# A nanobody on a bacterial JAB1/MPN/MOV34 metalloenzyme domain, edit by edit

The target is a JAB1/MPN/MOV34 metalloenzyme domain-containing protein from bacteria, and the binder is a single-domain antibody (nanobody). Nothing here is measured: the structures, and every effect on binding, come from a structure prediction model's scoring of the interface.

Target sequence: MPATKELTLTQQIWDEISRHAAEAFPEECCGVILDHGKALEVRRCSNIQNTLHALDPETYRRTATTAYAMDPKELEAILQDAESRGTRIKAFYHSHPDHEAYFSEEDKAFATPFGEPTFPESIQIVISIYGRIVRRTLAFAWSDDKKDFVEIPLRKS

Starting design: QVQLQESGGGLVQAGGSLRLSCTYSGQIFYSDYLGWFRQAPGKERETVATIGSAFSYTQYADAVKGRFTISRDNAKDTVYLEMNSLKPEDTAVYYCASAIFKTDGNQEENWGQGTQVTVSS

Co-folded model of the target and the binder:
């Protein structure tokens, strides 16, 4: 039977994404985890959802308290840096203030433009946080068989 | 609502080059995706290239990697497909499309009417 995908984070990485979620509360945080082979690196990204809402509230009806959008200039810089160093995008993360950790249809739609995953090998991490206290963190990976994201084991090392 | 219009198609010899343009109207913001697709007669539409809000964030079908380049110019509300080293199997109607994230959890896809590219041997 083929090995099931799973994600292992060190305490340091776990603490950093949890701290980011707490600092952003009650707004959603977002960011990227890079894989350098021997270590993981967290790259925080600004959530520009409030800017999108202000520019076009009919299309972007939610604010940063219930939605996120990574700053594209920051994301581009992260992607260019990763490419220049030969590193991989291991995961994307975001938080759900005052909600459970689940991968929503909105999260799926953003991750699968035109029905195809943008980063099919990257993991999606969702952090549930209530009152600046992280309650649960879950990980999701794309399944070609199911044409959907499925929860995968998330372990602390 | 996004409206898209392709241009730049035509007849070209194998090994030649074409540049397709897609002018769009309506709100396309940093979190949206644009793409080029193609459909040959009797075949399903297939992805050629996509470009996201981060401009280095591009994807290409294996069949066109190294030969085609997608780019966007937000000042002109235009997305381009530079097609080099064209082959007869690149013959198709080429479509420009957008994917816009909607608040109800669905993705809105908007499609142009297409432009014919014919590559003669």
């Amino acid at each position: 039977m083929p090995a099931t995908k799973e994600l292992t984070l060190t305490q340091q990485i776990w603490d950093e994404i949890s701290r980011h979620a707490a600092e952003a509360f009650p707004e959603e945080c977002c960011g990227v985890i890079l894989d350098h082979g021997k270590a993981l690196e967290v790259r925080r990204c600004s959530n520009i959802q409030n800017t999108l809402h202000a520019l076009d509230p009919e299309t972007y009806r939610r604010t940063a308290t219930t939605a996120y959008a990574m700053d594209p200039k920051e994301l581009e810089a992260i992607l260019q840096d990763a490419e220049s160093r030969g590193t991989r995008i291991k995961a994307f993360y975001h938080s759900h203030p005052d909600h459970e950790a689940y991968f929503s249809e909105e999260d799926k739609a953003f991750a699968t433009p035109f029905g195809e995953p943008t980063f099919p090998e990257s993991i999606q991490i969702v952090i549930s946080i209530y009152g600046r206290i992280v309650r649960r963190t879950l990980a999701f990976a794309w399944s070609d068989d199911k044409k959907d994201f499925v929860e995968i084991p998330l372990r602390k090392s | 609502q996004v409206q898209l219009q392709e241009s730049g198609g035509g007849l070209v010899q194998a090994g030649g080059s074409l540049r397709l343009s897609c002018t769009y109207s309506g709100q396309i913001f940093y979190s949206d995706y644009l793409g080029w697709f193609r459909q040959a007669p009797g075949k399903e539409r297939e992805t050629v290239a996509t470009i996201g809000s981060a401009f280095s964030y591009t994807q290409y079908a294996d069949a066109v990697k190294g030969r085609f380049t997608i780019s966007r110019d937000n000042a002109k509300d235009t997305v381009y497909l530079e097609m080099n080293s064209l082959k007869p199997e690149d013959t198709a109607v080429y479509y420009c499309a957008s994917a816009i994230f909607k608040t109800d959890g669905n993705q809105e896809e908007n499609w142009g009417q297409g432009t014919q590219v014919t590559v003669s041997s």

Numbering is sequential along each chain, not an antibody scheme. In the starting pose, CDR1 places Phe29 on target Leu52, Leu55, Asp56 and Tyr60, with Tyr30 on target Ile48 and Pro72. CDR2 sets Tyr57 against target Leu79, Thr118 and Phe119. CDR3 reaches target Glu106, Ala109 and Phe110 through Phe101, while Gln107 hydrogen-bonds to the backbone of target Thr112 and Phe114. Target Phe114 is a hub, touched by binder Phe37, Thr50, Ala97, Ala99 and Glu109.

Each variant below is built on the best design so far, called the template.

## 1. Tyr33 to Leu, Ser56 to Phe, Gln107 to Asn

Scored together, Tyr33 to Leu, Ser56 to Phe and Gln107 to Asn are predicted to be detrimental. In the template, Tyr33 (CDR1) packs on target Pro113, Ser56 (CDR2) lightly touches target Glu76, Leu79 and Gln80, and Gln107 (CDR3) bonds to the target backbone. None of the replacements settles into a reliable position. Asn is shorter than Gln and may not span the same gap, but the three edits cannot be separated. The template stands.

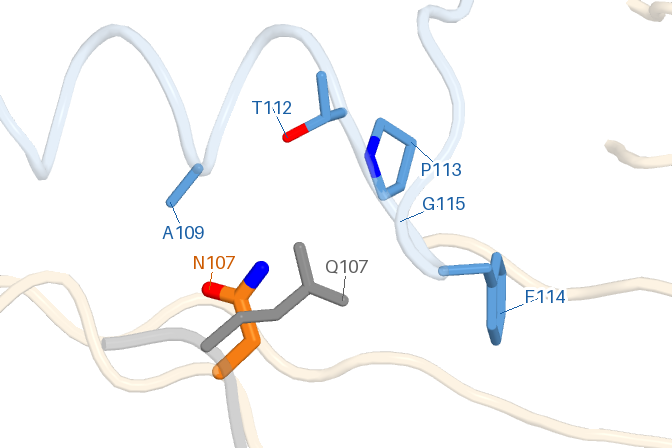
Gln107 to Asn, old side chain gray and new one orange, with target Ala109, Thr112, Pro113, Phe114 and Gly115 in blue. These views use one predicted model apiece and draw its polar contacts as dashes; the text counts only contacts that most of the models share.

## 2. Tyr57 to Gly

Carrying Tyr57 to Gly, the binder is probably much weaker than the template. Tyr57, in CDR2, packs on target Leu79, Thr118 and Phe119. Glycine has no side chain to replace that ring, and the model no longer places the residue with confidence. Losing this aromatic contact is the likely cause, since nothing else changed. The template stands.

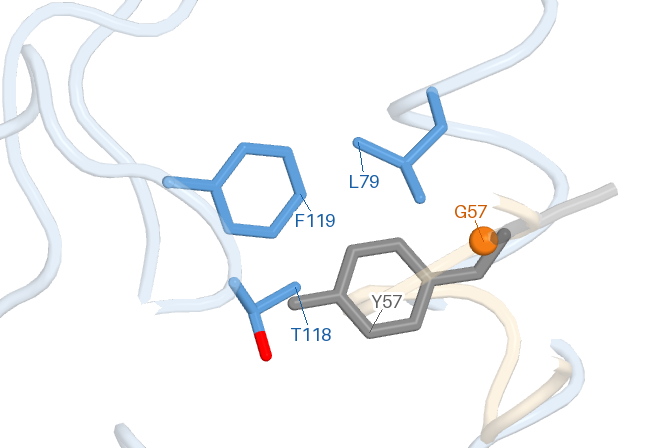
Tyr57 to Gly, the variant laid onto the earlier design's pose, with target Leu79, Thr118 and Phe119.

## 3. Phe29 to Val, Tyr30 to Asp, Lys102 to Arg

Phe29 to Val, Tyr30 to Asp and Lys102 to Arg together yield a binder predicted to grip the target about as firmly as the template. Val29 keeps only a light touch on target Leu52 and Tyr60, and Asp30 stays on target Pro72 but leaves Ile48. Arg102 (CDR3) grazes target Thr59, where Lys102 had no steady partner. Tyr57 also loses target Leu79. The contacts shrink overall without a matching drop, which they do not explain. The template is kept.

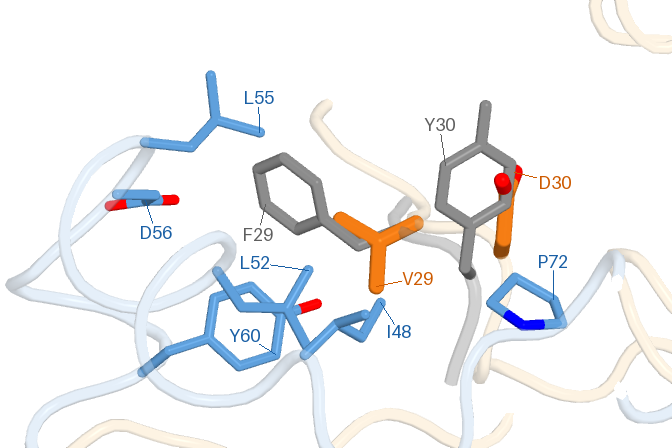
Phe29 to Val and Tyr30 to Asp, with target Ile48, Leu52, Leu55, Asp56, Tyr60 and Pro72.

## 4. Tyr30 to Leu, Ser56 to Ala, Ser98 to Thr

Where Tyr30 to Leu, Ser56 to Ala and Ser98 to Thr are made, this binder's predicted affinity slips. Tyr30 had packed on target Ile48 and Pro72, Ser56 had skimmed the Glu76 to Gln80 stretch, and Ser98 (CDR3) had brushed target Phe114. The new side chains have no dependable placement. Leucine is greasy but lacks tyrosine's ring and hydroxyl, which may matter; the grouping leaves that open. The template stands.

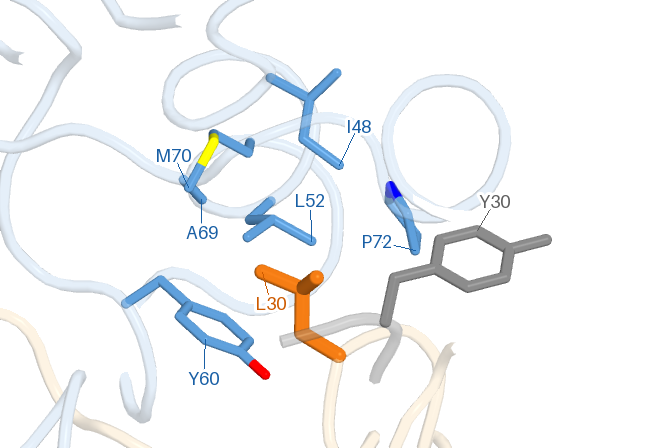
Tyr30 to Leu, with target Ile48, Leu52, Tyr60, Ala69, Met70 and Pro72.

## 5. Phe29 to Arg

The Phe29 to Arg variant shows essentially unchanged binding, by prediction. The aromatic ring had covered target Leu52, Leu55, Asp56 and Tyr60; the arginine packs on Tyr60 alone. With this edit on its own, the wide hydrophobic contact at position 29 appears to be dispensable, perhaps because arginine's long chain can still lie against a tyrosine. The template is kept.

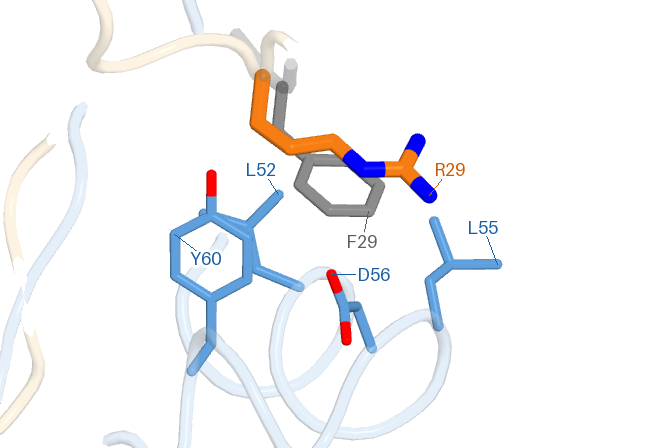
Phe29 to Arg, with target Leu52, Leu55, Asp56 and Tyr60.

## 6. Gly35 to Phe, Ala99 to Leu

Scored as a pair, Gly35 to Phe and Ala99 to Leu are predicted to be strongly detrimental. Both original residues are small and sit by target Phe114: Gly35 (CDR1) touches it lightly, and Ala99 (CDR3) packs on it. Two much larger side chains arrive there, and neither finds a trusted position. Crowding around Phe114 is a reasonable inference, though either edit could be the culprit. The template stands.

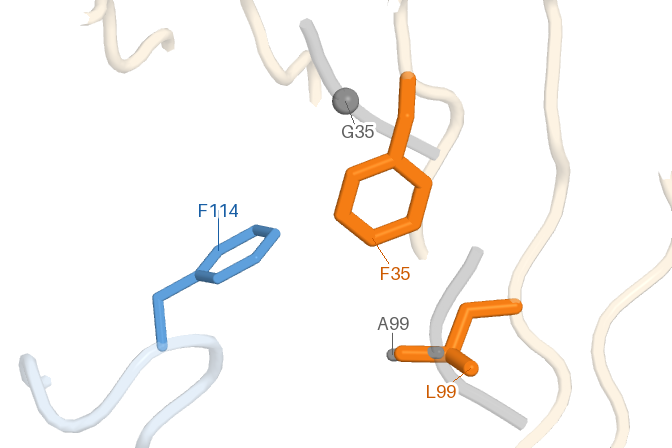
Ala99 to Leu and Gly35 to Phe, with target Phe114.

## 7. Ser53 to Asn, Tyr57 to Gly

Carrying Ser53 to Asn and Tyr57 to Gly, the binder is probably weaker than the template. Ser53 (CDR2) only grazes target Pro72, whereas Tyr57 holds target Leu79, Thr118 and Phe119. Neither new residue is placed reliably. Tyr57 to Gly was costly alone, so the missing ring likely accounts for much of this; what Asn53 adds is not visible here. The template stands.

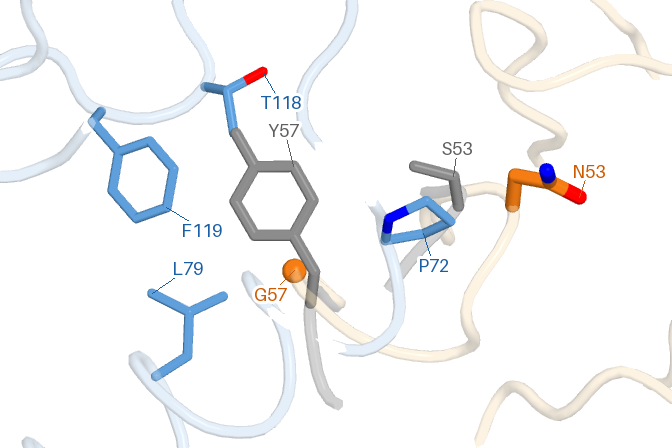
Tyr57 to Gly and Ser53 to Asn, the variant laid onto the earlier design's pose, with target Pro72, Leu79, Thr118 and Phe119.

## 8. Tyr33 to Met, Ala99 to Ile

Tyr33 to Met and Ala99 to Ile yield a binder that, compared to the template, is predicted to grip the target less firmly. Tyr33 had packed on target Pro113 and Ala99 on target Phe114, and both contacts lose their confident placement. Methionine is flexible and not aromatic, and isoleucine is bulkier than alanine; either difference could contribute. The template stands.

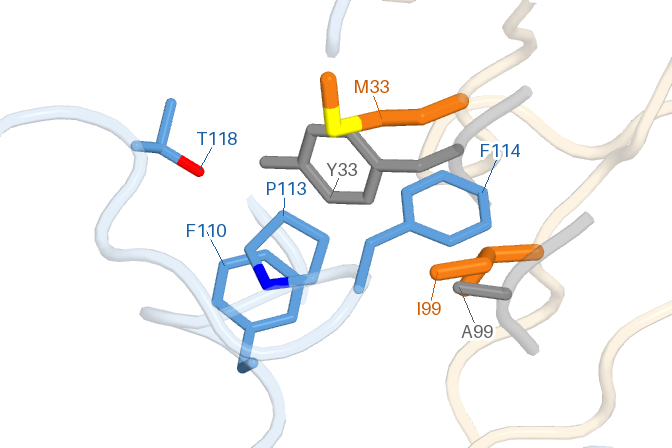
Tyr33 to Met and Ala99 to Ile, with target Phe110, Pro113, Phe114 and Thr118.

## 9. Leu34 to Ser, Gly35 to Leu, Gly105 to Arg

Where Leu34 to Ser, Gly35 to Leu and Gly105 to Arg are made, this binder's predicted affinity falls sharply. Leu34 and Gly35 (CDR1) lightly touch target Phe114, while Gly105 (CDR3) lies near target Glu105, Glu106 and Ala109. Arginine's positive charge might seem suited to two glutamates, but any such benefit does not rescue the group, and no new residue is confidently placed. The blame cannot be divided. The template stands.

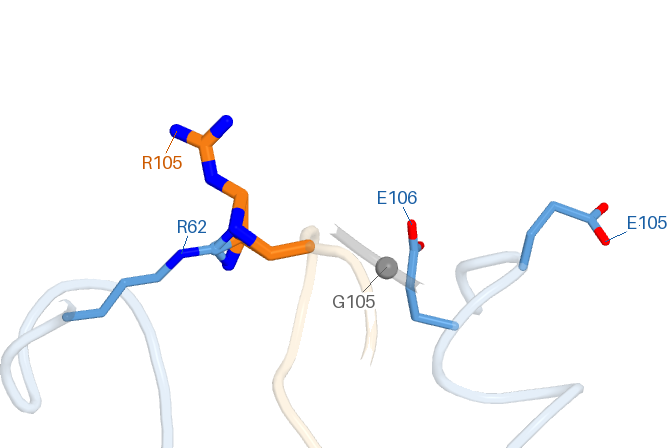
Gly105 to Arg, with target Arg62, Glu105 and Glu106.

## 10. Ser53 to Asn

The Ser53 to Asn variant shows about the same predicted binding as the template. Serine and asparagine each make only a slight contact with target Pro72. One small polar residue replaces another at the edge of CDR2, so little probably depends on it. The template is kept.

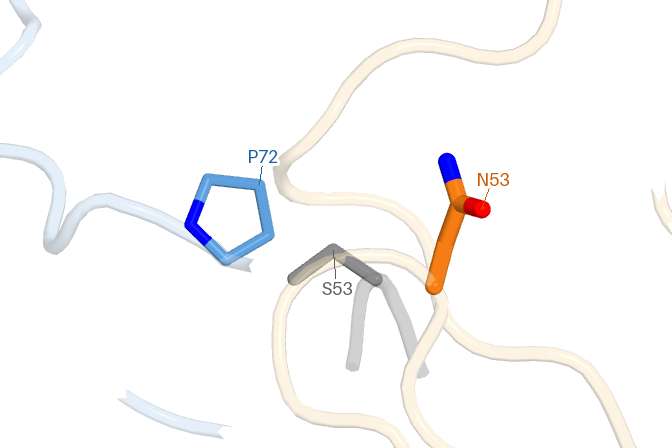
Ser53 to Asn, with target Pro72.

## 11. Leu34 to Phe, Ala99 to Gly

Scored together, Leu34 to Phe and Ala99 to Gly are predicted to be strongly detrimental. Leu34 touches target Phe114 lightly and Ala99 packs on it. The edits enlarge one neighbor and strip the other's methyl group, and both positions lose a dependable pose. The fit around Phe114 may be upset, but which edit matters more is unknown. The template stands.

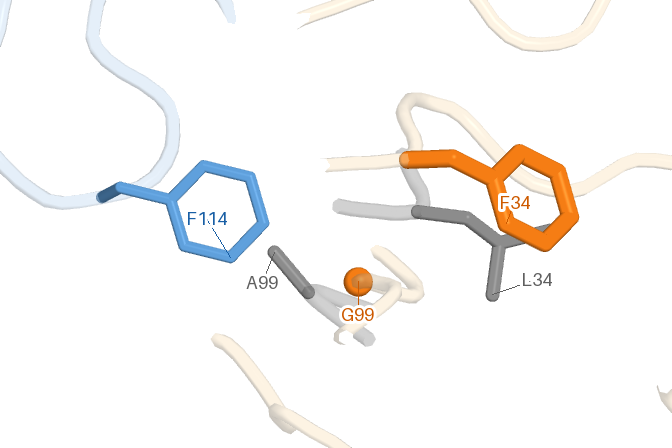
Ala99 to Gly and Leu34 to Phe, with target Phe114.

## 12. Phe29 to Thr, Ser56 to Tyr, Ala97 to Thr

Carrying Phe29 to Thr, Ser56 to Tyr and Ala97 to Thr, the binder is probably far weaker than the template. Phe29 had packed on target Leu52, Leu55, Asp56 and Tyr60, Ser56 had brushed target Glu76, Leu79 and Gln80, and Ala97 (CDR3) had packed on target Phe114. All three replacements lack a credible placement. Since Arg29 alone was tolerated, losing the ring at 29 need not be the cause; the contacts do not settle it. The template stands.

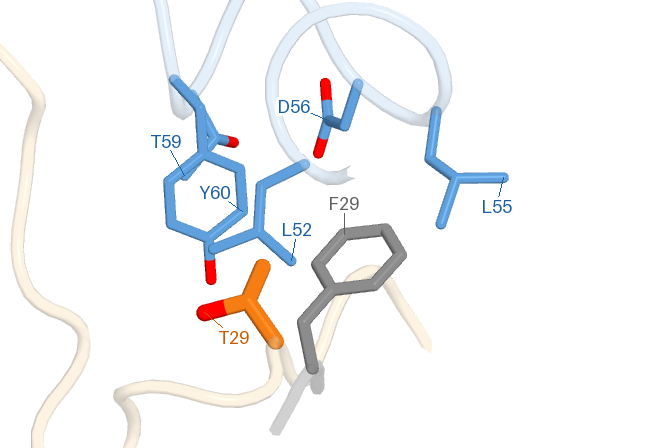
Phe29 to Thr, the variant laid onto the earlier design's pose, with target Leu52, Leu55, Asp56, Thr59 and Tyr60.

## 13. Phe29 to Leu, Phe101 to Val

Phe29 to Leu and Phe101 to Val yield a binder that, compared to the template, is predicted to grip the target more firmly. Leu29 keeps only a faint contact with target Leu52. Val101, in CDR3, still packs on target Ala109 and Phe110 but leaves Glu106, and the backbone of Ser56 gains a hydrogen bond to target Glu76. A smaller hydrophobic residue seems sufficient at 101, though the pair shares the credit. Both edits carry forward into the new template.

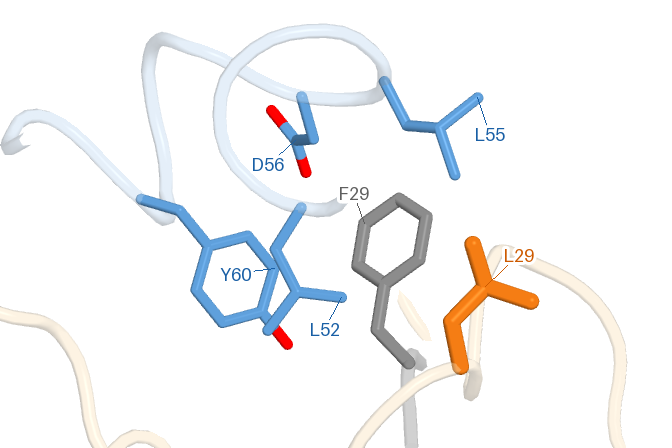
Phe29 to Leu, with target Leu52, Leu55, Asp56 and Tyr60.

## 14. Ser56 to Pro

Where Ser56 to Pro is made, this binder's predicted affinity climbs steeply. The backbone hydrogen bond to target Glu76 gives way to packing on target Pro72, Leu75, Glu76 and Leu79. Tyr33 now packs on target Phe110 and bonds to its backbone, and Phe55 also reaches Phe110, while Gln59 loses its bond to the backbone of Thr118. Proline's nonpolar ring likely suits this largely hydrophobic patch. Pro56 joins the template.

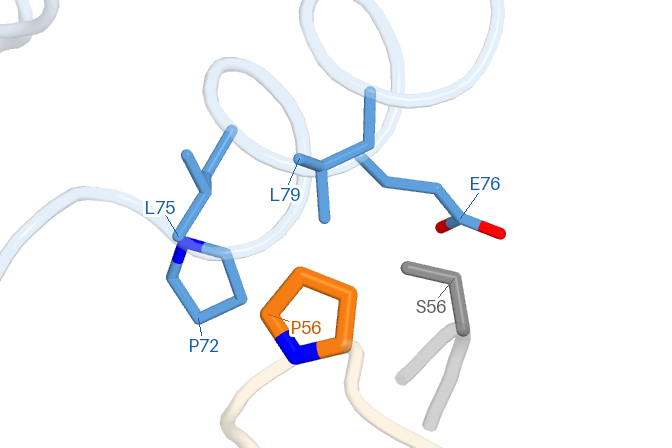
Ser56 to Pro, the old binder laid onto the new pose, with target Pro72, Leu75, Glu76 and Leu79.

## 15. Ala99 to Glu

The Ala99 to Glu variant shows roughly unchanged predicted binding. Glu99 packs on target Pro113 and Phe114, and its side chain hydrogen-bonds to the backbone of Phe114. In exchange, Gln107 gives up its own bond to that backbone and its packing on Pro113, picking up Ala109 instead, and Glu109 leaves Phe114. The gains and losses plausibly offset each other. The template keeps Ala99.

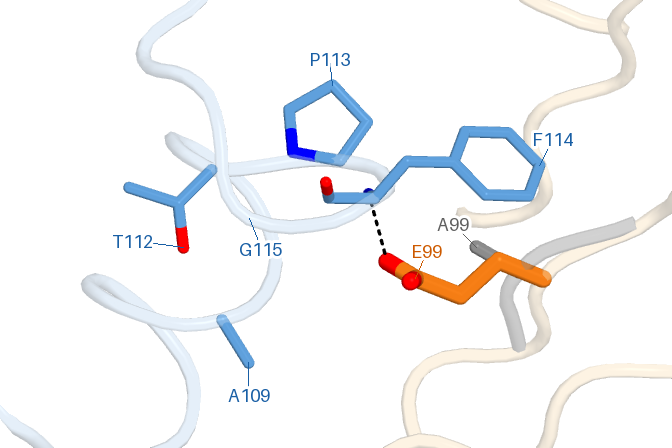
Ala99 to Glu, with target Ala109, Thr112, Pro113, Phe114 and Gly115.

## 16. Tyr30 to Gly, Glu109 to Leu

Scored as a pair, Tyr30 to Gly and Glu109 to Leu are predicted to be strongly detrimental. In the current template, Tyr30 packs on target Leu52, Tyr60, Ala69, Pro72 and Phe110, its side chain bonds to the backbone of Met70, and its own backbone bonds to Tyr60. Glu109 (CDR3) packs on target Phe114. Neither replacement is reliably placed. Glycine cannot supply tyrosine's side-chain contacts, a likely part of the loss, but Leu109 may share it. The template stands.

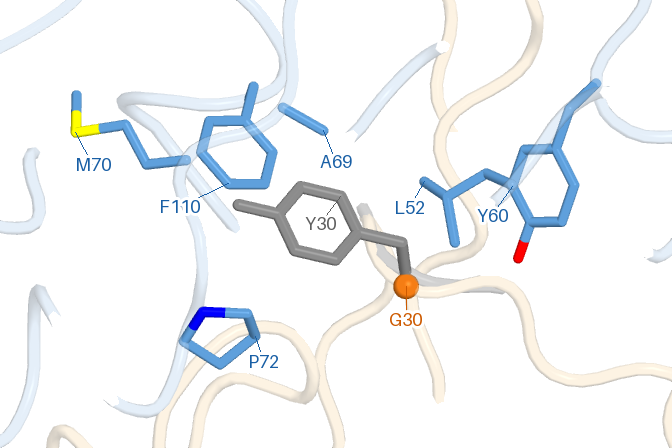
Tyr30 to Gly, the variant laid onto the earlier design's pose, with target Leu52, Tyr60, Ala69, Met70, Pro72 and Phe110.

## 17. Ser31 to Gly, Ala54 to Asp, Thr103 to Glu

Carrying Ser31 to Gly, Ala54 to Asp and Thr103 to Glu, the binder is probably stronger than the template. Gly31 (CDR1) only skims target Phe110, where Ser31 had packed, and Asp54 (CDR2) grazes target Pro72 just as alanine did. Glu103 (CDR3) lightly touches target Arg61 and Glu106. Tyr33 and Phe55 leave Phe110, and Pro56 leaves Leu79. Opposite charges at Glu103 and Arg61 could help, but the contacts mostly shrink and do not explain the gain. All three edits carry forward.

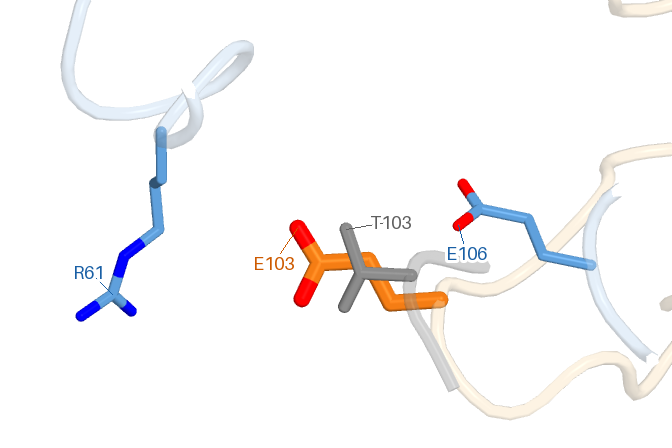
Thr103 to Glu, with target Arg61 and Glu106.

## 18. Phe55 to Val, Asp104 to Gly

Phe55 to Val and Asp104 to Gly yield a binder that, compared to the template, is predicted to grip the target more firmly. Val55 (CDR2) keeps target Leu75 but drops Phe119. Gly104 (CDR3) makes a backbone hydrogen bond to target Glu106, where Asp104 had only brushed Glu105. Pro56 and Tyr57 both pack on Leu79, and Tyr33 trades its bond to the Phe110 backbone for one to Thr118. Removing a negative charge beside target glutamates may help, though the edits act together. Both are carried forward.

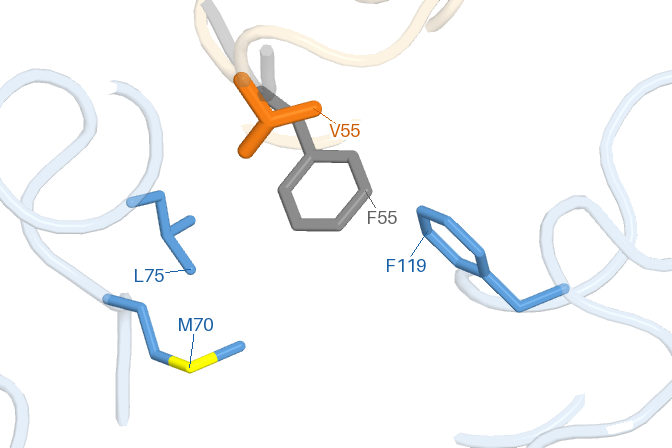
Phe55 to Val, with target Met70, Leu75 and Phe119.

## The final design

This last template is the best design overall, predicted to bind far more strongly than the start. It carries Leu29, Gly31, Asp54, Val55, Pro56, Val101, Glu103 and Gly104.

Final design: QVQLQESGGGLVQAGGSLRLSCTYSGQILYGDYLGWFRQAPGKERETVATIGSDVPYTQYADAVKGRFTISRDNAKDTVYLEMNSLKPEDTAVYYCASAIVKEGGNQEENWGQGTQVTVSS

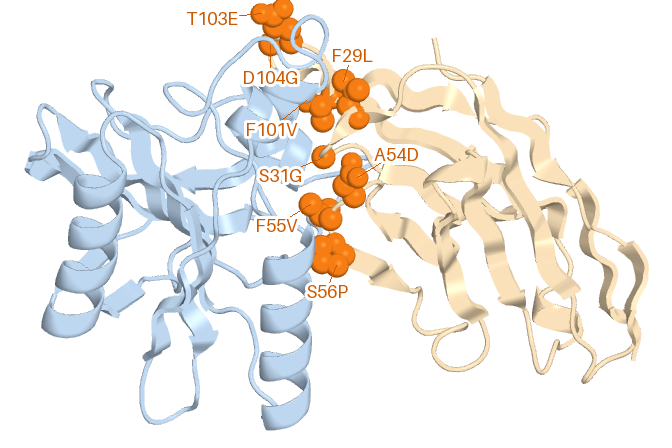
The whole final complex, target pale blue and binder pale orange, with the side chains that differ from the start as orange spheres.

## What this target wants from a binder

The predictions favor a CDR2 that lies snugly on the target's Leu75 to Leu79 helix and the nearby Thr118 and Phe119. Two lessons here come from single edits: keep an aromatic residue at 57, because glycine is costly, and put proline at 56, the clearest gain of all. Phe, Ala and Tyr at 56 appear only in weaker variants, always with other edits.

In CDR1, tyrosine is the safer choice at 30 and 33. Leu and Gly at 30, and Leu and Met at 33, all come with losses, but never alone, and Asp30 is tolerated in one group. Position 29 is more forgiving: arginine alone changes little, and leucine belongs to an improved pair.

Around target Phe114, keep Leu34, Gly35 and a small residue at 99. Leu, Ile and Gly at 99 all sit in weaker combinations, while glutamate alone is neutral. In CDR3, a modest hydrophobic residue at 101 and glycine at 104 sit in improved designs, as does Glu103, but each shares its credit. Above all, avoid stripping away the ring at 57, and be wary of adding bulk beside Phe114.